# Nanobody mutants against a D-alanyl-D-alanine carboxypeptidase family protein

The target was a D-alanyl-D-alanine carboxypeptidase family protein from Carnobacteriaceae.

Target sequence: MNKKIIISLFSLTLLSGCQFIGENTAKDSTDNTNKTTKTSTTEKDKATEEKVAIAPLPNVSTADWNLLLVNSDFPMDPTREIPLAVVDNGLQIDQRMEADYQAWMEAARNAGFNMELISAYRSIDLQQTVYDQSIQDNVAKGMSQEEALKETKEYVAFPGASEHHSALAIDIVDDQWLATGKGLIPEYDQTDSQKWLVKTMQDYGFILRFPKDKESFTKISYESWHFRYVGKENAKYIVDNHLSLEEYIERLKAAGK

Starting nanobody, numbered sequentially: QVQLVESGGGLVQAGGSLRLSCAASGFTFSNYLDAWFRRAPGKEREFVAYINSRGDRTEYTDSVKGRFTISRDHAKNTVSLQMNSLRPEDTAVYYCAKIVFGGVDVKYYWGQGTRVTVSA

Modelled complex:
């Protein structure tokens, strides 16, 4: 009679969806001009800040539904109503982006990629449950309450701070990537499907939300799997001008939009 | 609690066949892949085959295409790997996995493994 062997799966529980997983971010500032070489030309720093060619902005408003900014500085209003549609894997997105989402996923299939929707809309209540469970799990590993909270904050967005609350964010990878056993990690960008997504995303109103070179603006480390709907006009401007969503919104505000 | 238990491993001569099985208990997710992985002595774990939750898409690593077949029996809640025309280089510990998504993250559930030894 063989002894039953209970295998406790070592599950890498990355609670993602705009998480602050910064383990692969060395100081990745886009502007690090603080020289330690003493130069007698502090006026030179003033002269080099001439940035002129701001491309003409679209006729849009920061109040538009598809430009909602959700992050730790601007938590989701819990009373905001979102018109939800059920899509792939029983997940939900804002119904107003559904046509563009479906067209993009069909184009991916026609290009030979089988994309899997990993995460989409997440309620604030669900995020609270995930956050609390992460703390309890960390305590069960032997951390103090304070250590457990600190660890949770590193990997799990505070309830209300996840862009997934907007229903405009999706986490997607292809099924061959899932089968590697690697999960949601930056190295997904080595795949043909991820390169194809980034190449085509603006044609369907999506952007790569947390690019490598924008952490100083987004406050989120690079996420090769997280795409945000902003509509085709906004997406084209953002991609053509190499902006984060934060930078784009600031340009709009400065123009009185 | 999710548990995955592999069976059907053993010693077999080159050119022979084995059928691996993976029984799942405590598993209630709707969005997942079933997969087989293997770890040869001194090597990293590698992908072998997967089948999607609907059962209409399968994929195999190149070295096993045409020899191995992944299948699912929903009534028995089992996933199988039929391994034909076995070669010494197929010697490994074989793991079943369930790759769960459609929530907040991707979660991997692993069996303990079953040993397959293919003698020359």
């Amino acid at each position: 009679m063989n002894k039953k062997i209970i295998i406790s799966l070592f599950s890498l529980t990355l609670l993602s969806g705009c998480q602050f997983i910064g383990e692969n971010t060395a100081k990745d500032s886009t502007d690090n001009t603080n020289k330690t070489t003493k130069t007698s030309t502090t006026e030179k720093d003033k002269a080099t800040e001439e940035k002129v060619a701001i491309a003409p902005l679209p006729n849009v408003s920061t109040a538009d539904w598809n430009l909602l900014l959700v992050n730790s500085d601007f938590p989701m209003d819990p009373t905001r109503e979102i018109p939800l549609a059920v899509v792939d894997n029983g997940l939900q997105i804002d119904q107003r982006m559904e046509a563009d989402y479906q067209a993009w996923m069909e184009a991916a299939r026609n290009a030979g990629f089988n994309m899997e929707l990993i995460s989409a809309y997440r309620s604030i209540d669900l995020q609270q449950t995930v956050y609390d469970q992460s703390i309890q799990d960390n305590v069960a590993k032997g951390m103090s309450q304070e250590e457990a909270l600190k660890e949770t904050k590193e990997y799990v967005a505070f309830p209300g701070a996840s862009e997934h609350h907007s229903a405009l964010a999706i986490d997607i990878v292809d099924d061959q990537w899932l089968a590697t056993g690697k999960g949601l990690i930056p190295e997904y960008d080595q795949t043909d499907s991820q390169k194809w997504l980034v190449k085509t995303m603006q044609d369907y109103g999506f952007i790569l939300r947390f690019p490598k070179d924008k952490e100083s603006f987004t406050k989120i480390s690079y996420e090769s799997w997280h795409f945000r709907y902003v509509g085709k006009e906004n997406a084209k401007y953002i991609v053509d001008n190499h902006l984060s969503l934060e930078e784009y919104i600031e340009r709009l505000k400065a123009a009185g939009k | 609690q999710v548990q995955l238990v592999e069976s059907g491993g053993g010693l077999v001569q080159a050119g022979g066949s084995l059928r691996l099985s993976c029984a799942a208990s405590g598993f209630t997710f709707s969005n997942y892949l079933d997969a087989w992985f293997r770890r040869a002595p001194g090597k990293e774990r590698e992908f072998v085959a997967y089948i999607n939750s609907r059962g209409d898409r399968t994929e195999y690593t190149d070295s096993v295409k045409g020899r191995f077949t992944i299948s699912r029996d929903h009534a028995k809640n089992t996933v199988s790997l039929q391994m034909n025309s076995l070669r010494p280089e197929d010697t490994a510990v074989y793991y079943c996995a369930k790759i769960v998504f459609g929530g907040v993250d991707v979660k991997y559930y692993w069996g303990q493994g079953t040993r397959v030894t293919v003698s020359a």

Nothing was measured experimentally; all structures and effects on binding were computed.

(1) The first mutant combined V104P and Y108A in the nanobody's CDR3. V104 had grazed target R122 and V130, while Y108 had hydrogen-bonded to the backbone of target L178 and rested against G181. Grafting the pair onto the starting design improved its predicted grip, and this mutant became the parent. P104 packed against target V130, and A108 made no steady contact. The pose shifted, adding contacts from binder L33, I99 and V106 to target A179, G181 and G183, respectively. Proline may have stiffened the loop, or removing the tyrosine may have let it settle differently.

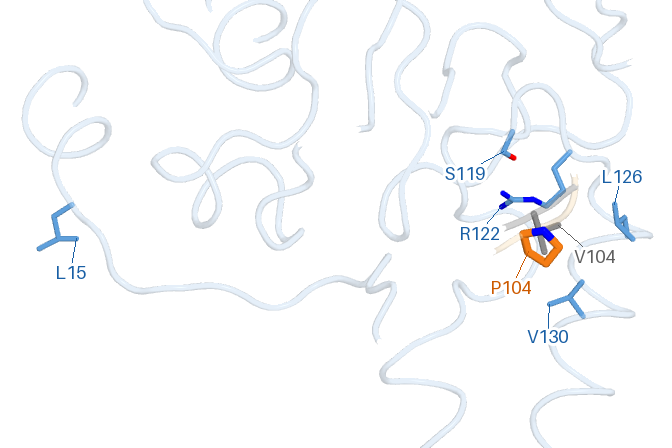
V104P near target R122 and V130, with the old side chain gray, the new one orange and target residues blue. Here and below, any dashes link polar atoms that lie close in one sampled model; the text follows the consensus of the predictions, so the two can differ.

(2) L33F in CDR1 was paired with I99L in CDR3. Both original residues had touched target L178 and A179, and I99 also reached G181. The pair was predicted to be strongly unfavorable, and the parent was kept. In a different pose, F33 lay against target N89 and L178, while L99 had no lasting contact. The larger ring, the altered branching or both probably spoiled the fit around target A179.

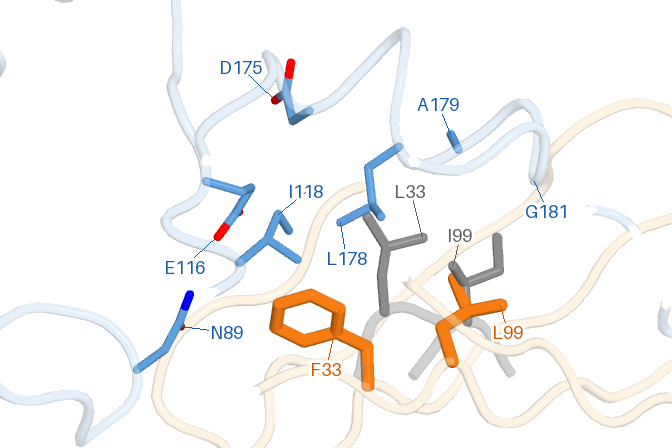
L33F and I99L with target N89, L178, A179 and G181.

(3) F101P was combined with the reversion P104V in CDR3. F101 had lain against target N89, E116, I118 and L178, and P104 against target V130. The predicted outcome was a large loss of affinity, and neither replacement was retained. No reliable pose emerged, so new contacts could not be assigned. Losing a ring that spanned several target segments was a plausible cause, although moving the proline may also have reshaped the loop.

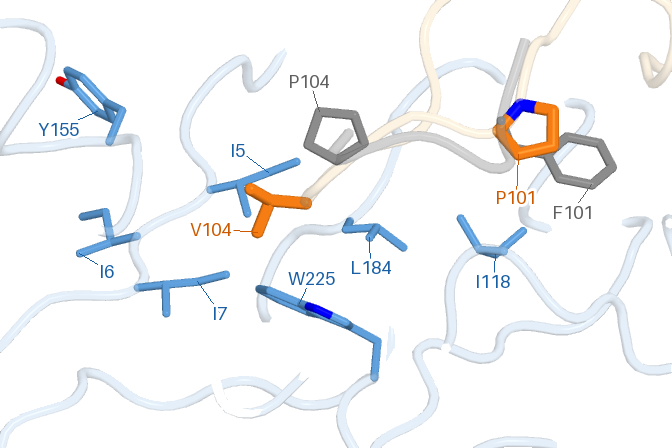
F101P and P104V, overlaid on the parent's pose, with target I118 and L184.

(4) This mutant carried R57Y in CDR2 and I99M in CDR3. R57 had touched target N114 and formed a salt bridge with D175, while I99 had contacted target L178, A179 and G181. What the pair produced was much weaker modelled binding, so the parent stood. The mutant could not be placed with confidence. Tyrosine lacks the charge for a salt bridge, and flexible methionine may have fitted less snugly than isoleucine.

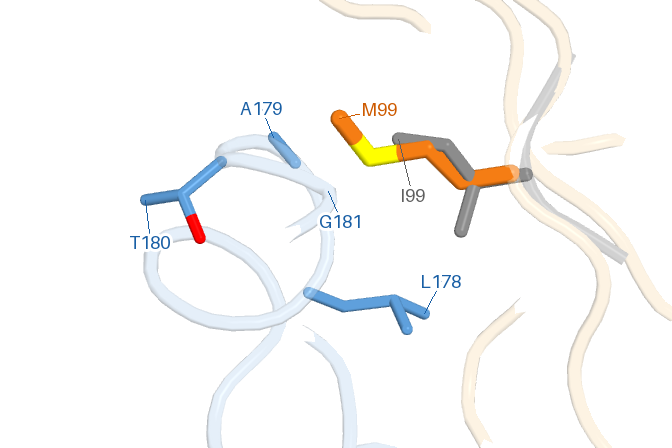
I99M, overlaid on the parent's pose, with target L178, A179 and G181.

(5) I99V and V106S altered two aliphatic CDR3 residues. I99 had rested on target L178, A179 and G181, and V106 on target L178, G183 and L184. Binding was expected to be far worse than the parent's, and the mutant was dropped. Its pose was uncertain, but shortening one side chain and making the other polar probably reduced nonpolar packing around target L178.

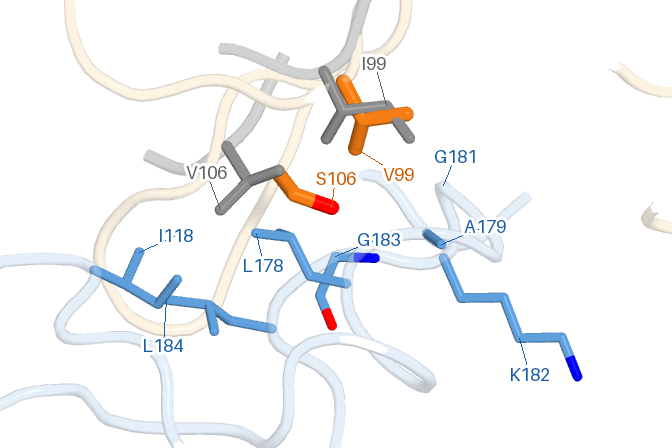
I99V and V106S, overlaid on the parent's pose, with target L178, A179 and L184.

(6) S53N and R54N changed adjacent CDR2 residues. S53 had hydrogen-bonded to target N89 and E116, which R54 had only brushed. Relative to the parent, predicted binding improved, and this mutant became the new parent. N53 kept the bond to target N89 alone, and N54 remained marginal. Binder R57 gained a salt bridge with target E116, while binder Y50 lost its hydrogen bond to target D175 and binder V106 lost contact with target L178. The new salt bridge may have outweighed these losses, though neither replacement could be credited separately.

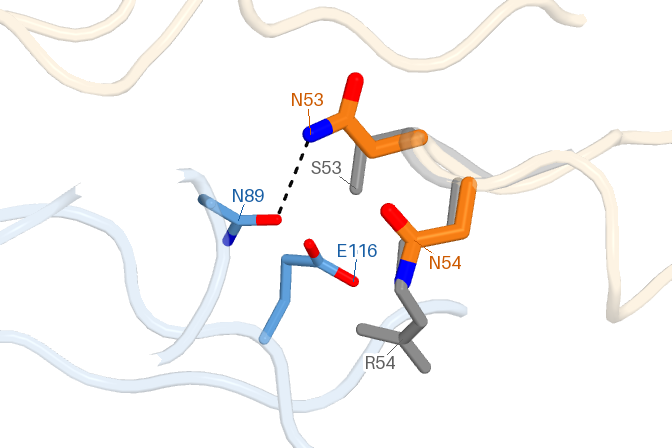
S53N and R54N with target N89 and E116.

(7) R57K in CDR2 accompanied D105Y in CDR3. R57 had touched target N114 and formed salt bridges with E116 and D175; D105 had contacted target L12. Grafting these onto the parent loosened its predicted grip, and they were not kept. In a shifted pose, Y105 still met target L12 and K57 still met target N114, but both salt bridges were gone. Lysine's single amino group probably spanned the two carboxylates less readily than arginine's broad guanidinium, although Y105 may have contributed.

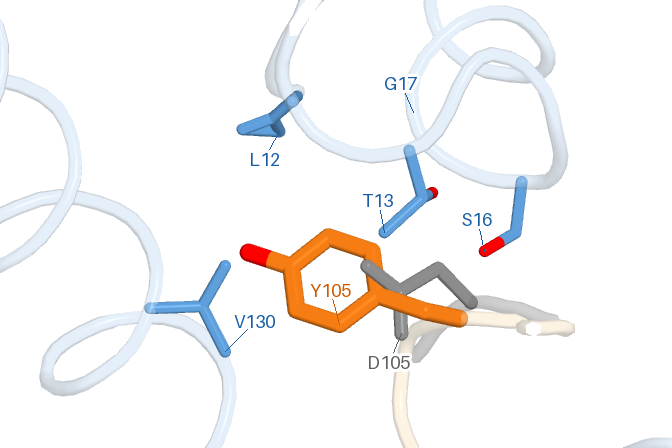
D105Y with target L12, T13 and V130.

(8) L33E in CDR1 was joined by F101N in CDR3. L33 had packed against target D175, L178 and A179, and F101 against target N89, E116, I118 and L178. The combination was computed to be highly unfavorable and was set aside. No dependable pose was found. Both replacements likely removed hydrophobic cover from target L178, and the glutamate may have been repelled by target D175.

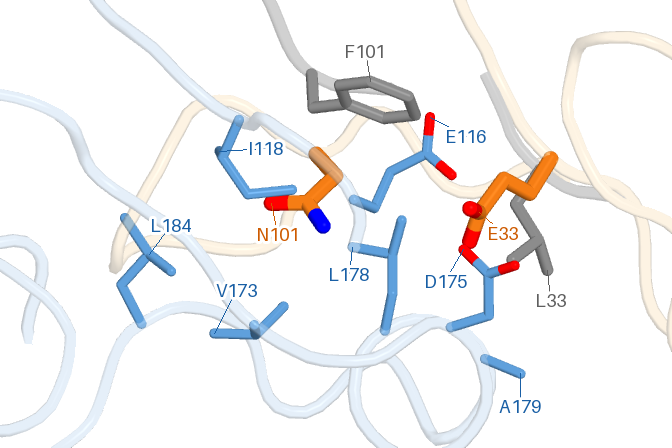
L33E and F101N, overlaid on the parent's pose, with target I118, D175 and L178.

(9) R57F was tested with I99V. Binder R57 had paired with target E116 and D175 and touched N114, while binder I99 had lain on target L178 and A179. The prediction was a large drop in affinity, leaving the parent in place. The binding geometry remained unresolved. Phenylalanine cannot form salt bridges, and valine offers the target helix one carbon fewer, so either could have been responsible.

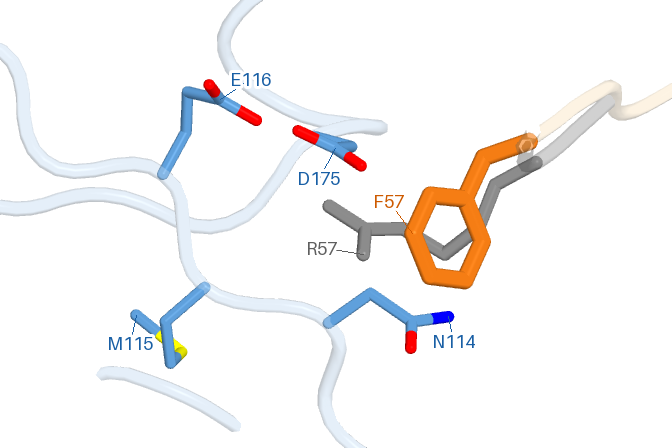
R57F, overlaid on the parent's pose, with target N114, E116 and D175.

(10) G102P and V106P placed two more prolines in CDR3. G102 had formed a backbone-to-backbone hydrogen bond with target I118, and V106 had touched target G183 and L184. Together they produced far weaker predicted binding and were discarded. No trustworthy arrangement of the complex resulted. Proline lacks an amide hydrogen and restricts the backbone, so the loop may have lost the shape needed to pair with the target strand.

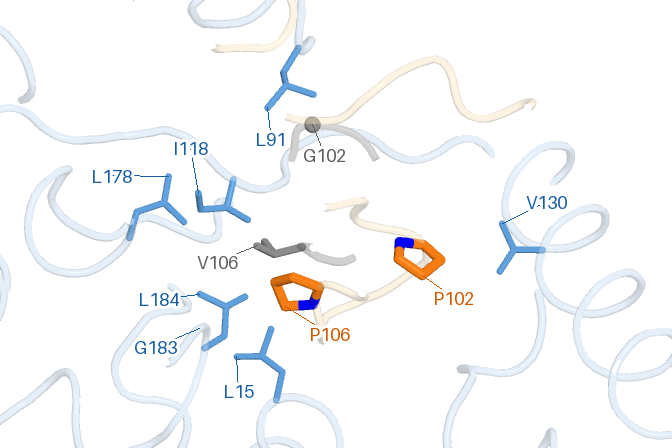
G102P and V106P with target I118, G183 and L184.

(11) Y50L and R57W both lay in CDR2. Y50 had rested against target D175, Q176 and A179, while R57 had engaged target N114, E116 and D175. The modelled interaction was much poorer than that of the parent, which was retained. The new contacts could not be established. Tryptophan removed the charge facing the two acids, and leucine may have covered the target helix less fully than tyrosine.

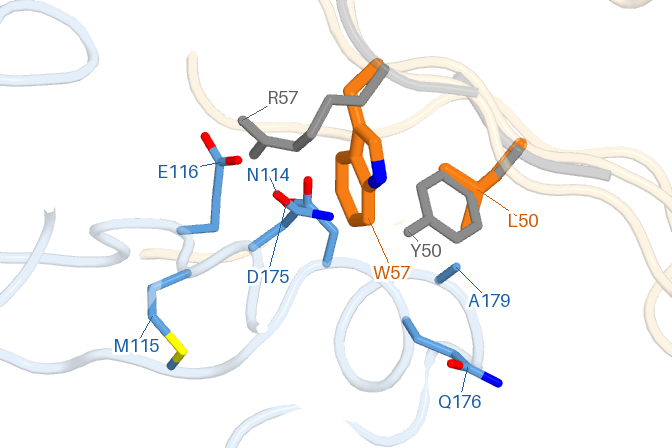
Y50L and R57W, overlaid on the parent's pose, with target E116, D175 and Q176.

(12) L33K was combined with F101Y. Binder L33 had met target D175, L178 and A179, and binder F101 had met target N89, E116, I118 and L178. Relative to the parent, computed binding deteriorated sharply, and neither was carried forward. The mutant found no convincing pose. Mutants with either charge at position 33 had now fared badly, suggesting a need for nonpolar packing. Both also altered F101, however, where even an added hydroxyl may have been hard to accommodate.

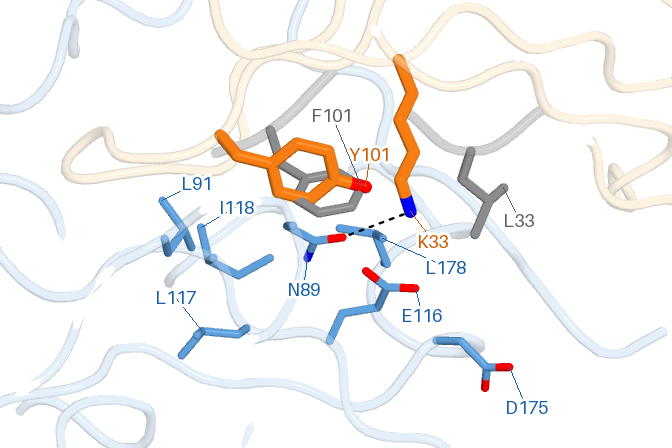
L33K and F101Y with target N89, I118, D175 and L178.

(13) G103A and V106I each added one carbon to CDR3. G103 had skimmed target I118, S119 and R122, and V106 had contacted target G183 and L184. Adding both greatly loosened the predicted grip, so the parent remained. The pose shifted, with A103 still peripheral and I106 additionally reaching target I118 and L178. These contacts did not explain the loss; possibly the loop needed glycine's backbone freedom.

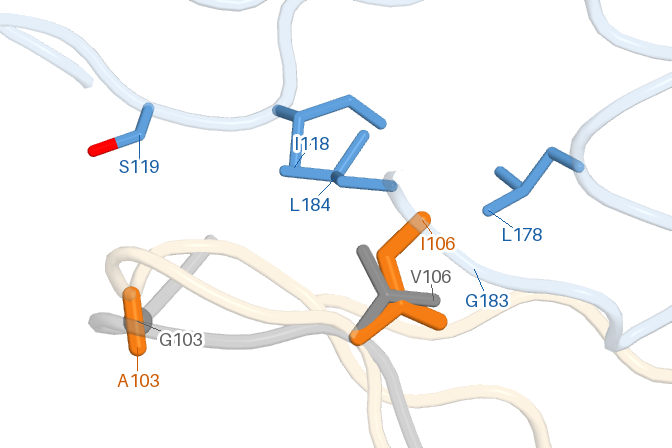
G103A and V106I with target I118, S119, L178 and L184.

(14) N31D in CDR1 and G103E in CDR3 introduced two acidic residues. N31 had lain against target N89 and hydrogen-bonded to its backbone, while G103 had lightly touched target I118, S119 and R122. The predicted effect was very unfavorable, and the mutant was rejected. Its placement was unreliable. Aspartate cannot donate a side-chain hydrogen bond as asparagine can, and glutamate may have crowded or constrained the loop.

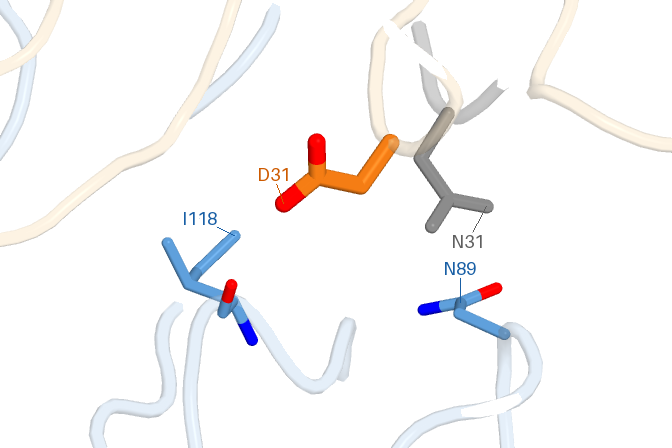
N31D, overlaid on the parent's pose, with target N89 and I118.

(15) N53Y in CDR2 was paired with G102H in CDR3. N53 had hydrogen-bonded to target N89, and G102 to the backbone of target I118. A large loss of affinity was predicted, and the parent was unchanged. No credible pose was obtained. Bulkier side chains may have prevented the close approach that these hydrogen bonds required.

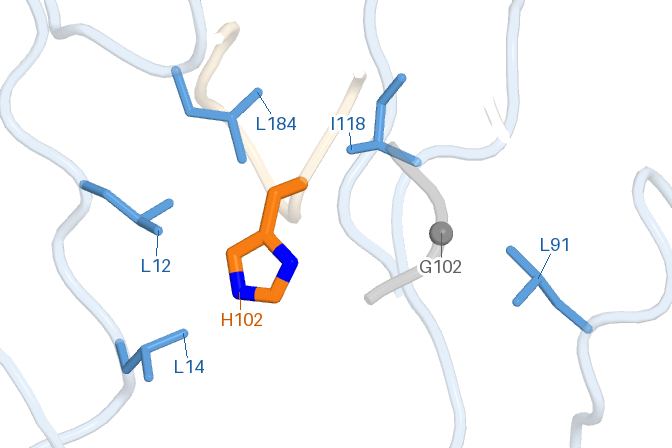
G102H, overlaid on the parent's pose, with target L91, I118 and L184.

(16) The reversion N53S was combined with R57K in CDR2. N53 had bonded to target N89, and R57 had touched target N114 while pairing with E116 and D175. The result was much weaker modelled binding, and the mutant was not adopted. S53 kept the bond to target N89, and K57 kept the contact with target N114 but neither salt bridge. Binder F101 also lost contact with target E116. As in mutant 7, positive charge alone appeared insufficient at position 57.

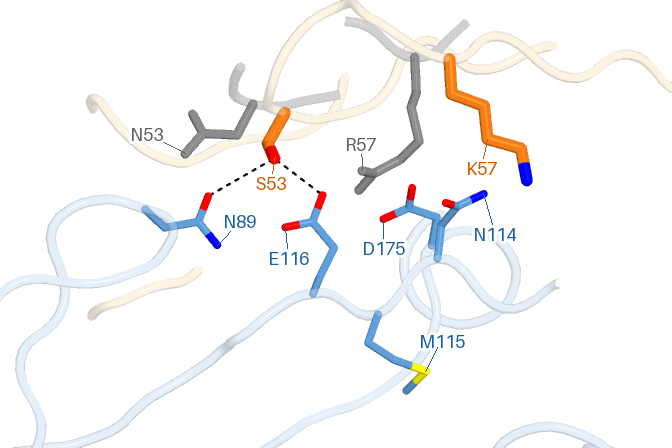
N53S and R57K with target N89, N114, E116 and D175.

The best design was mutant 6, carrying S53N, R54N, V104P and Y108A. It was predicted to bind far better than the starting nanobody, with moderate confidence in the modelled interface.

Final sequence: QVQLVESGGGLVQAGGSLRLSCAASGFTFSNYLDAWFRRAPGKEREFVAYINNNGDRTEYTDSVKGRFTISRDHAKNTVSLQMNSLRPEDTAVYYCAKIVFGGPDVKAYWGQGTRVTVSA

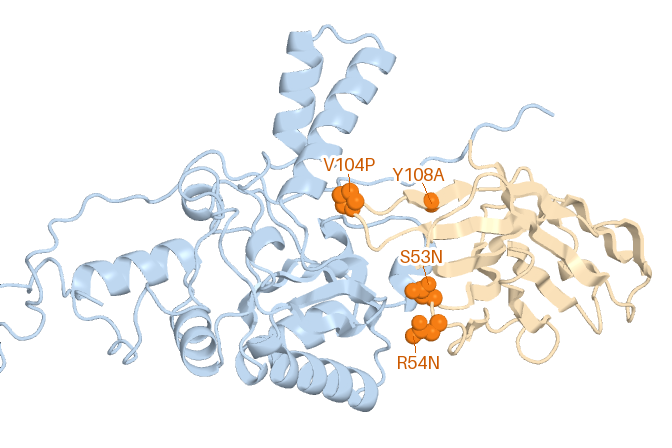
The whole final complex, with the target pale blue, the binder pale orange and side chains that differ from the start as orange spheres.

Because replacements came in pairs, preferences at single positions remained inferences. The predictions favored hydrophobic cover for the target helix around L178 and A179, supplied by binder L33, Y50 and I99. They also favored phenylalanine at binder position 101, spanning target I118 and L178, and valine at 106, against target G183 and L184. Among polar residues, they favored arginine at 57 for target E116 and D175, and small, neutral hydrogen-bonding side chains at 31 and 53 for target N89, with N53 accompanied by N54. CDR3 fared best with G102 pairing with the backbone of target I118, a second glycine at 103, and P104 against target V130 together with a small residue at 108. The predictions argued against charged or polar groups in the hydrophobic patch, reshaped side chains at 33 or 99, lysine or aromatics at 57, and replacement of either of those glycines.